# Fitting a minibinder to a DUF306 protein surface

How can a small helical protein cover a surface where aromatic and aliphatic side chains sit among charges and exposed backbone? Burying nonpolar groups usually helps, but polar groups stripped of water need new partners. This is the problem posed by the strands and loops of our target, a DUF306 domain-containing protein from Rhodospirillales.

Target sequence: MLTVKSTTLSSFAMASALLLAACNTTSKSEHPEMVSNWSAITGKNWQLSMVVDGNETLAPMSPVLASANFTADSKVVGSTGCNRYFGTYEENDGKLKLSPLGATQMMCVEDAMAIENAFNNAMEKVSDWQLAKDALVLSDTNGKPIMEFVPITP

Starting minibinder, 91 residues: MTKEEVKEIIKSLKNKEEAAAFMKEFLEDENAPKDNLESFLKVIMKIGMSDKSAKAMLELGKEDPEFQRKWLLDQAGDENVLQGLKDLINQ

Predicted structure:
């Protein structure tokens, strides 16, 4: 059994350090712009595709429509699935805090009310945003995705 | 536009399209009476908003009257808005 004569090649380990430097360049520069891209989010109508409320994941189904539009001047408006709402937001370097202020007060069918309740609860927990392939993903303080939106195109 | 002129216009509204057009004209009119703006906000809020939400919109409108106007206009033209305006002038 002659296993370890390779260890005498430890001078090649110095060349391995160069390979480590090359590896460092491959992964870090792929997503530097996600925080700086909030302007890509503003001024668009975003349709809710998924919301988490506790242990439940809900998806609006036609005709229930929930939405968000983030204005450039730090307002958020849309539909909860039942009511029209307005509020403010703060965005800074990928951090997002939503502050719903008010809404219309109508009653809807149970499915729409369930989406509204989940929507409102999730809005209070949002901490971070990310744009992934065209989906706006909002996550809680633990990094768990709790709301997902897709763009509403003309 | 005077308070009495506003009352007469509201009395003559026939449909949600006329109500929406009136609200847009009134909210864009610099010379419109401020008292009537509050009355209109109360009507819209009573029909479609809780007292808490109505207070939040009034407070937000102090900082950002353009947002308040735009959001309220987005609600204008609703049949409930027309009926609420009618109800207001009968109080």
């Amino acid at each position: 059994m002659l296993t370890v004569k390779s260890t005498t090649l430890s001078s090649f380990a110095m060349a391995s350090a160069l390979l480590l430097a090359a590896c460092n360049t491959t992964s870090k520069s792929e997503h530097p712009e996600m925080v700086s891209n909030w302007s890509a989010i503003t001024g668009k109508n975003w349709q809710l595709s998924m919301v988490v409320d506790g242990n439940e994941t809900l998806a609006p189904m036609s005709p229930v429509l929930a939405s968000a539009n983030f204005t450039a001047d730090s307002k958020v408006v849309g539909s909860t699935g039942c009511n029209r709402y307005f509020g403010t937001y703060e965005e800074n370097d990928g951090k997002l805090k939503l502050s719903p202020l008010g809404a219309t007060q109508m009653m809807c069918v149970e499915d729409a009310m369930a989406i509204e309740n989940a929507f409102n609860n999730a809005m209070e927990k949002v901490s971070d945003w990310q744009l992934a392939k065209d989906a706006l993903v909002l996550s809680d303080t633990n990094g768990k995705p709790i709301m997902e939106f897709v763009p509403i195109t003309p | 536009m005077t308070k009495e002129e506003v009352k007469e216009i509201i009395k003559s509204l026939k449909n949600k399209e006329e109500a929406a057009a009136f609200m847009k004209e009134f909210l864009e009119d610099e010379n419109a009476p401020k008292d009537n703006l509050e009355s209109f906000l109360k009507v819209i809020m009573k029909i479609g908003m809780s007292d808490k939400s109505a207070k939040a919109m009034l407070e937000l409108g102090k900082e950002d009257p353009e947002f308040q106007r735009k959001w309220l206009l987005d609600q204008a033209g609703d049949e409930n808005v027309l009926q609420g305006l009618k109800d207001l002038i009968n109080q």

All structures and binding effects here are computed, and only experiments could confirm them. Each round edits the binder, starting from the running best.

## Round 1: N36D, K46E

The binder's Asn36 and Lys46, both in helix 3, make no lasting contact with the target. With both acidic, the modelled interaction gets stronger, and the edits are kept.

Neither new residue engages the target, but binder Met49 gains a backbone hydrogen bond to target Gln105, Trp71 meets target Tyr85, and Gln75 hydrogen-bonds to target Arg84. The benefit is probably indirect.

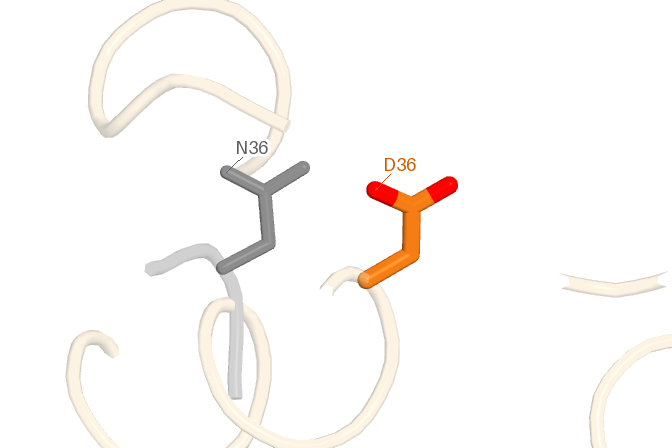
N36D with the old binder overlaid on the new pose, old side chain gray and new orange; target residues, blue in other close-ups, are too distant to draw. These views use one predicted model apiece and draw its polar contacts as dashes; some don't hold up in repeat predictions, and the text doesn't count them.

## Round 2: L13F, P33S, Q68M, W71M

Binder Trp71, in helix 5, lies against target Val77, Arg84, Tyr85 and Phe86 and hydrogen-bonds to the Tyr85 backbone. The binder's loop residues Leu13 and Pro33, and Gln68 in helix 5, have no regular target partner. The set is favored by the calculation and carried forward.

Met71 keeps only target Phe86, while binder Met49 shifts onto target Ala103 and Thr104. These contacts do not clearly explain the gain, and no single edit can be credited.

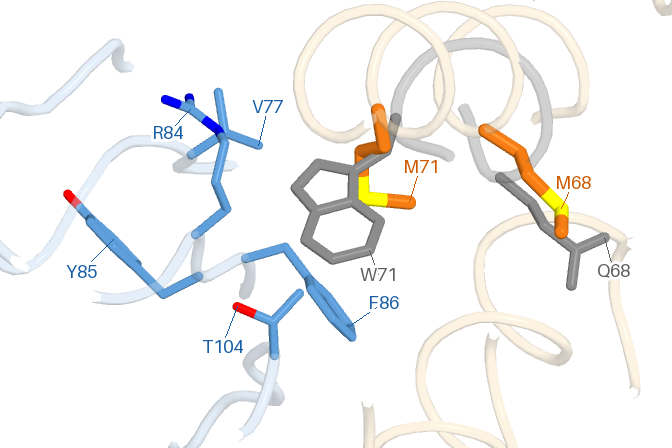
W71M and Q68M, with target Val77, Arg84, Tyr85, Phe86 and Thr104.

## Round 3: S50E, A56L, L60H, D64E

In the binder's loops, Ser50 makes a backbone hydrogen bond to target Gln105, and Asp64 pairs with target Lys75. In helix 4, Ala56 and Leu60 cover target Phe86. The edits are predicted to weaken binding greatly.

No reliable complex emerges. Crowding and added polarity around the target's ring may be responsible.

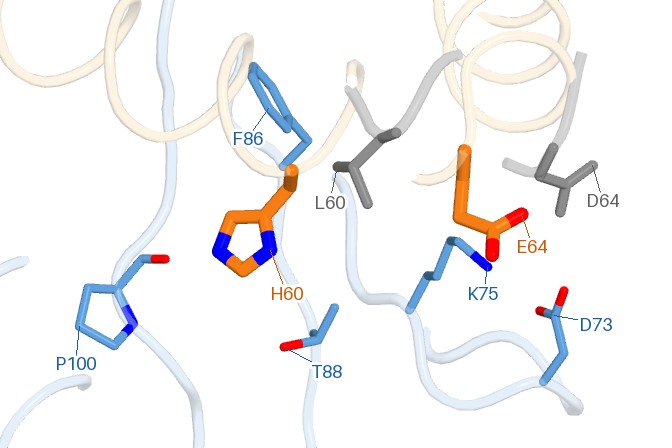
L60H and D64E overlaid on the earlier pose, with target Asp73, Lys75 and Phe86.

## Round 4: Q75N, V81A

Binder Gln75 in helix 5 touches target Arg84 and Thr104, and Val81 in helix 6 shares that threonine. When both are shortened, the modelled interaction gets much weaker.

Asn75 retains only target Arg84, Ala81 merely grazes target Met106, and binder Asn80 loses its hydrogen bond to target Cys82. Shorter side chains probably loosen this edge of the interface.

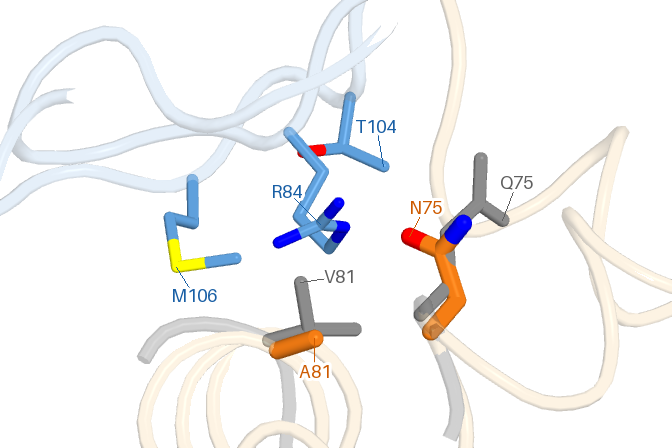
Q75N and V81A, with target Arg84, Thr104 and Met106.

## Round 5: F67Y, D78N

Binder Phe67 in helix 5 rests on target Lys75 and Val77, while loop residue Asp78 forms a salt bridge with target Arg84. The calculation strongly disfavors this pair.

The binder can no longer be placed with confidence. Both edits look conservative, yet one adds a hydroxyl to a nonpolar contact and the other removes a charge. Either could be costly.

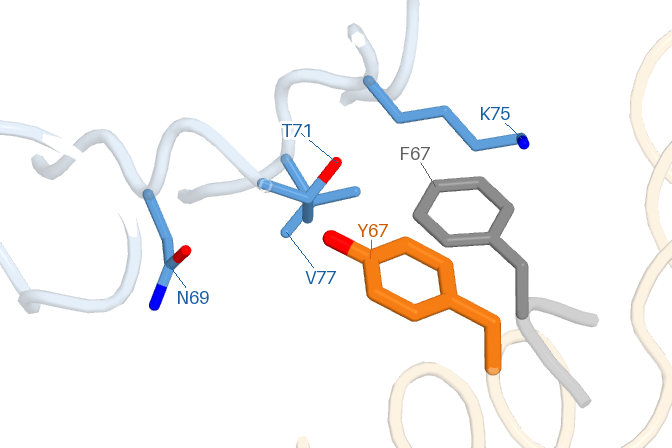
F67Y, with target Asn69, Thr71, Lys75 and Val77.

## Round 6: S50L, L60K, D74T, D78L

Binder Ser50 hydrogen-bonds to target Gln105, and Leu60 contacts target Lys75 and Phe86. Asp74 in helix 5 brushes target Arg84, the partner of binder Asp78. Predicted binding weakens sharply.

The bound arrangement is uncertain. Charge is a plausible cause, since the edits put a lysine beside target Lys75 and remove the acids near target Arg84.

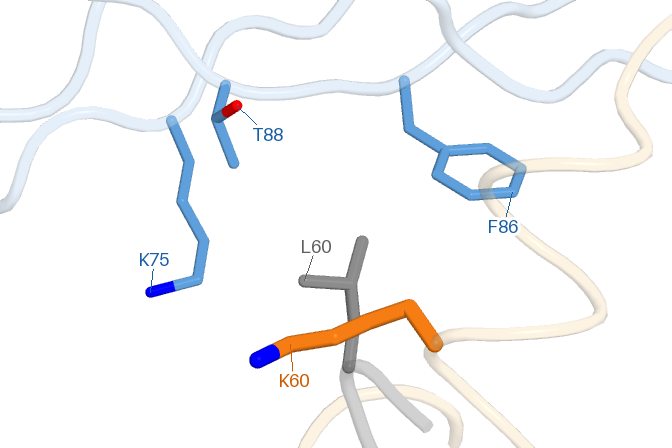
L60K overlaid on the earlier pose, with target Lys75, Phe86 and Thr88.

## Round 7: D78N, G84A

Binder Asp78 pairs with target Arg84, and Gly84 in helix 6 only just reaches target Met106. These replacements are heavily disfavored by the calculation.

Without a dependable pose, the cause stays open. Asparagine cannot form the salt bridge, and alanine's methyl group may obstruct a close approach that glycine allows.

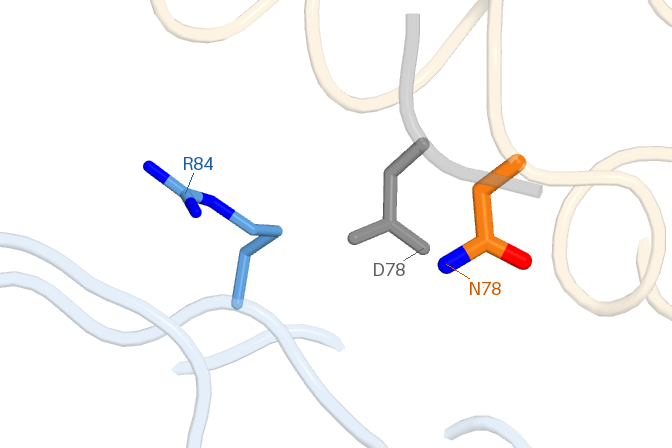
D78N beside target Arg84.

## Round 8: A56L, M57I, L60A, V81A

The binder's Ala56, Met57 and Leu60 cradle target Phe86 from helix 4, while Val81 meets target Thr104. The modelled interaction becomes far weaker.

No clear binding mode remains. Every replacement is nonpolar, which suggests that shape matters as well as hydrophobicity: moving bulk from position 60 to 56 could create both a gap and a clash.

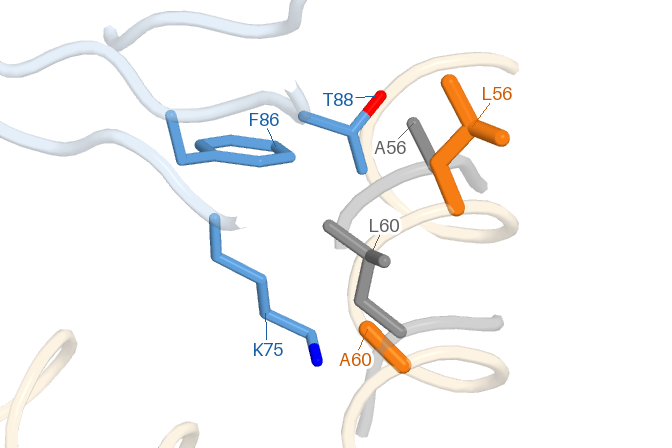
A56L and L60A overlaid on the earlier pose, with target Lys75, Phe86 and Thr88.

## Round 9: G48F, S53D

Binder loop residue Gly48 bonds backbone to backbone with target Gln105. Ser53 in helix 4 sits on target Gly102 and hydrogen-bonds to the neighboring Ala103 backbone. Together, the edits are predicted to weaken binding substantially.

Both bonds survive, and Phe48 adds contacts with target Thr104 and Met106. However, binder Met49 and Gln75 lose target Thr104, so the new ring may displace useful packing. Partly burying aspartate could also cost energy.

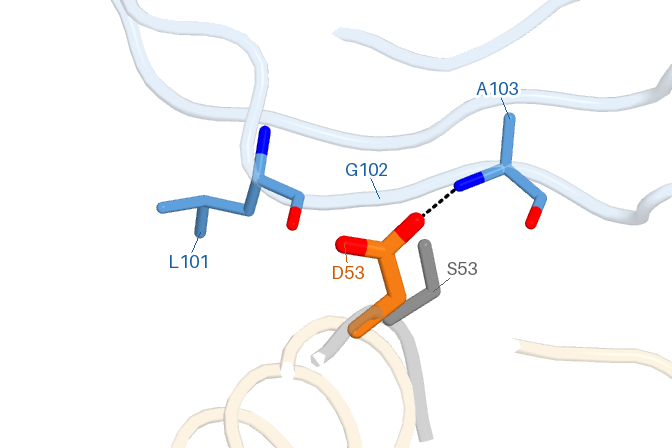
S53D, with target Leu101, Gly102 and Ala103.

## Round 10: G48P, A56N, F67H, L85V

Binder Gly48 bonds to target Gln105, Ala56 touches target Phe86, Phe67 covers target Lys75 and Val77, and Leu85 in helix 6 meets target Met106. The calculation disfavors the combination by a wide margin.

The model finds no convincing placement. Proline lacks a backbone NH, while asparagine and histidine make nonpolar contacts polar, so several penalties may combine.

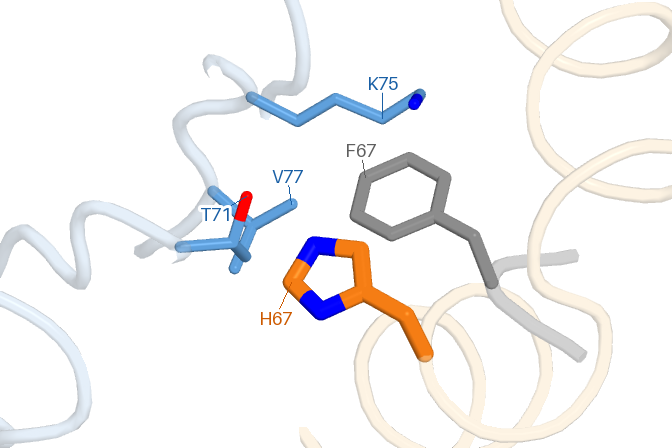
F67H overlaid on the earlier pose, with target Thr71, Lys75 and Val77.

## Round 11: A32I, M71W

The running best is still the round 2 design, whose Met71 touches target Phe86 and whose loop residue Ala32 has no consistent target contact. This pair is predicted to strengthen binding and is kept.

Trp71 again hydrogen-bonds to the target's Tyr85 backbone. Binder Met49 returns to target Phe86, and the salt bridge to target Arg84 passes from binder Asp78 to Asp74. Tryptophan's indole offers a donor that methionine lacks, a likely benefit, although Ile32 may contribute without engaging the target.

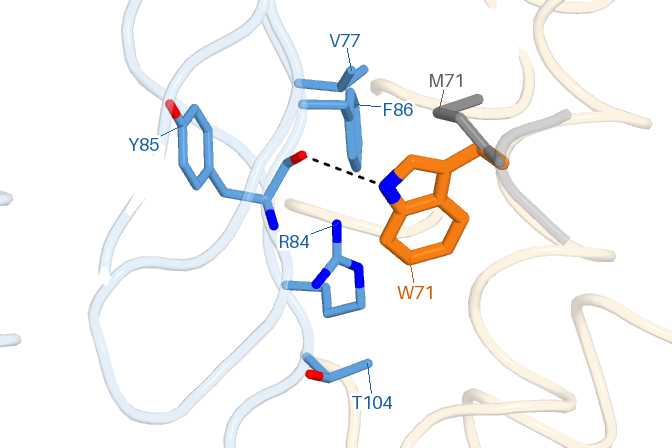
M71W, with target Val77, Arg84, Tyr85 and Phe86.

## Round 12: M49Y, F67I

Binder loop residue Met49 spans target Phe86 and Thr104, and Phe67 now contacts target Lys75, Val77 and Phe86. The result is a much weaker modelled interaction.

The pose is too uncertain to read. Rigid tyrosine may not fit where methionine bends, and isoleucine may cover less than the phenyl ring does.

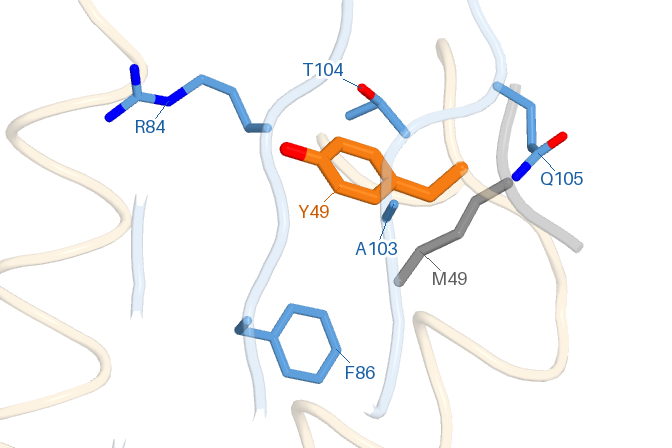
M49Y, with target Arg84, Phe86, Thr104 and Gln105.

## Round 13: S50L, M57T, D74W, N80L

Binder Ser50 grazes target Gln105, Met57 touches target Phe86, and Asp74 pairs with target Arg84. Asn80 in helix 6 bonds to the target's Cys82 backbone and leans on its Met106. Binding is predicted to weaken greatly.

No trustworthy complex results. Tryptophan cannot supply the salt bridge, nor leucine a side-chain hydrogen bond, which probably contributes.

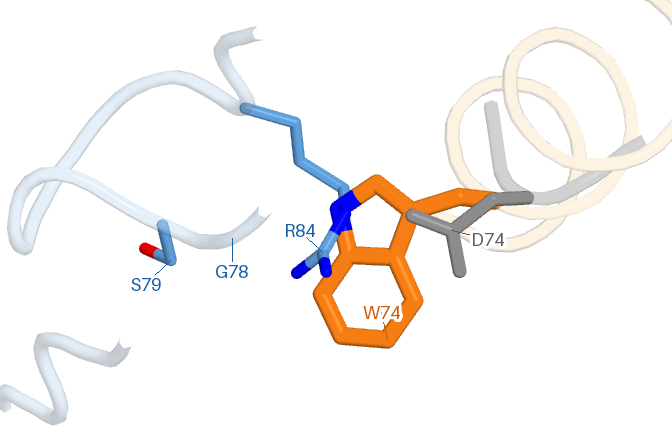
D74W overlaid on the earlier pose, with target Gly78, Ser79 and Arg84.

## Round 14: M49I, S50L, A56P, L60F

The binder's Met49, Ala56 and Leu60 all touch target Phe86, with Ser50 skimming target Gln105. This set is strongly disfavored by the calculation.

The binder's position is unresolved. Proline may distort helix 4 just as the other edits reshape the pocket around the target's ring.

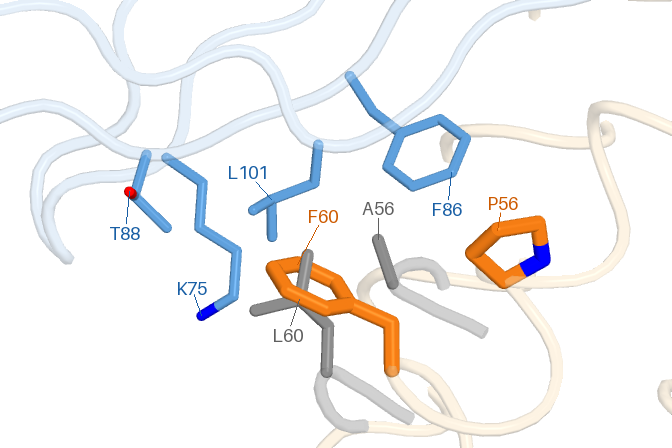
L60F and A56P, with target Lys75, Phe86, Thr88 and Leu101.

## Round 15: L60F, Q75L

Binder Leu60 lies against target Phe86 and Thr88, and Gln75 against target Arg84. The modelled interaction gets weaker, though less severely than in the previous round.

Phe60 additionally reaches target Lys75, Gly87 and Leu101, and Leu75 adds target Thr104. Meanwhile, binder Met49 leaves target Phe86 and Asp74 loses its salt bridge. The broader packing apparently fails to repay those losses.

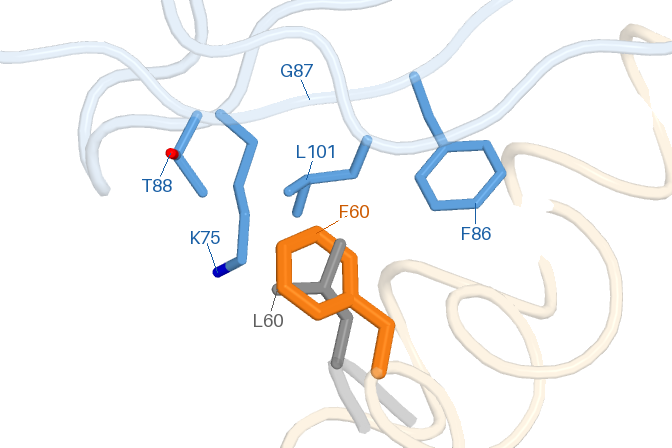
L60F, with target Lys75, Phe86, Gly87, Thr88 and Leu101.

## Round 16: S53D, Q75D

Binder Ser53 contacts target Gly102 and Ala103, while Gln75 rests on target Arg84. Making both acidic is predicted to weaken binding sharply.

Asp53 keeps serine's contacts and Asp75 gains a salt bridge to target Arg84. But binder Asp74 and Asp78 stop packing against that arginine, and Asn80 loses its bond to target Cys82. The clustered acids may repel one another, or Asp53, shared with round 9, may be the liability.

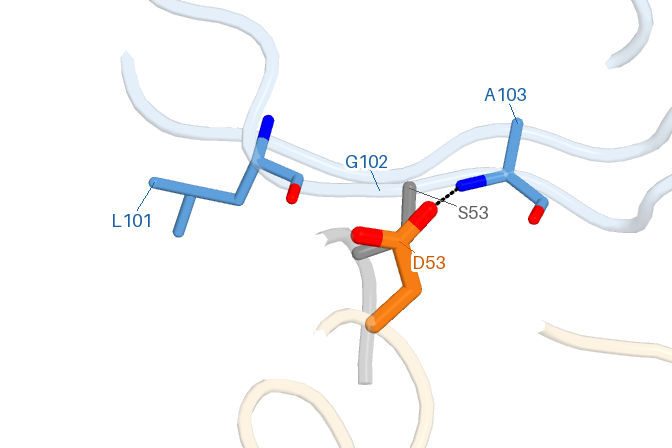
S53D beside target Leu101, Gly102 and Ala103.

## Round 17: M49T, F67L, D74S, N80Q

Binder Met49 and Phe67 both contact target Phe86, Asp74 pairs with target Arg84, and Asn80 bonds to target Cys82. The calculation heavily disfavors these edits.

New contacts cannot be assigned reliably. Smaller side chains probably thin the packing, while serine gives up the charge pairing.

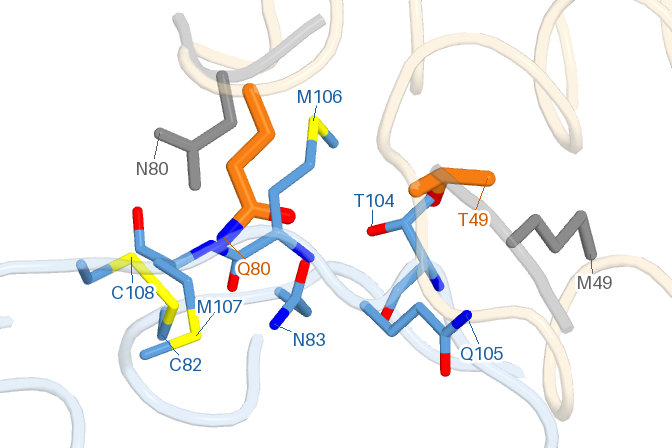
M49T and N80Q overlaid on the earlier pose, with target Cys82, Thr104, Gln105 and Met106.

## Round 18: I44G, D64P

Binder Ile44 in helix 3 lightly contacts target Thr104. Asp64 forms a salt bridge with target Lys75, close to the like charge of target Asp73. The modelled interaction gets far weaker.

No credible pose is found. Glycine may destabilize the helix, and proline removes the salt bridge while constraining the loop, perhaps outweighing any relief from repulsion.

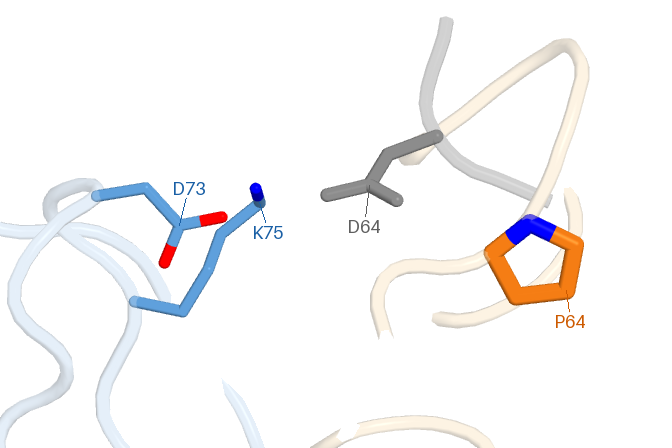
D64P, with target Asp73 and Lys75.

## What this target wants from a binder

The overall best design comes from round 11: MTKEEVKEIIKSFKNKEEAAAFMKEFLEDENISKDDLESFLKVIMEIGMSDKSAKAMLELGKEDPEFMRKWLLDQAGDENVLQGLKDLINQ

It has a confidently modelled interface and is predicted to bind much more strongly than the start. It carries L13F, A32I, P33S, N36D, K46E and Q68M, with Trp71 restored. None of these edits makes steady contact with the target, so their benefit presumably comes through the binder's fold, charge or positioning.

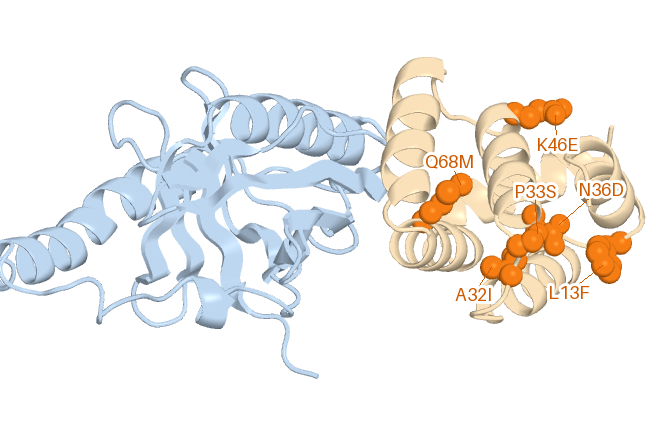
The final complex, target pale blue and binder pale orange, with side chains that differ from the start as orange spheres.

Because every round combines edits, preferences at single positions are inferences. The predictions favor a fitted nonpolar pocket around target Phe86, built from the binder's flexible Met49 and Met57, small Ala56, aliphatic Leu60, and aromatic Phe67 and Trp71. That tryptophan also bonds to the target's Tyr85 backbone.

Around the pocket, they favor acidic binder residues, with Asp64 facing target Lys75, and Asp74 and Asp78 joining neutral Gln75 at target Arg84. The binder's compact Gly48, Ser53 and Asn80 bond to the target backbone at Gln105, Ala103 and Cys82, respectively.

The predictions disfavor combinations that reshape the pocket or make it polar, remove those acids, put aspartate at binder position 53, or introduce proline at the interface. Extra contacts alone are a poor guide when they displace existing ones.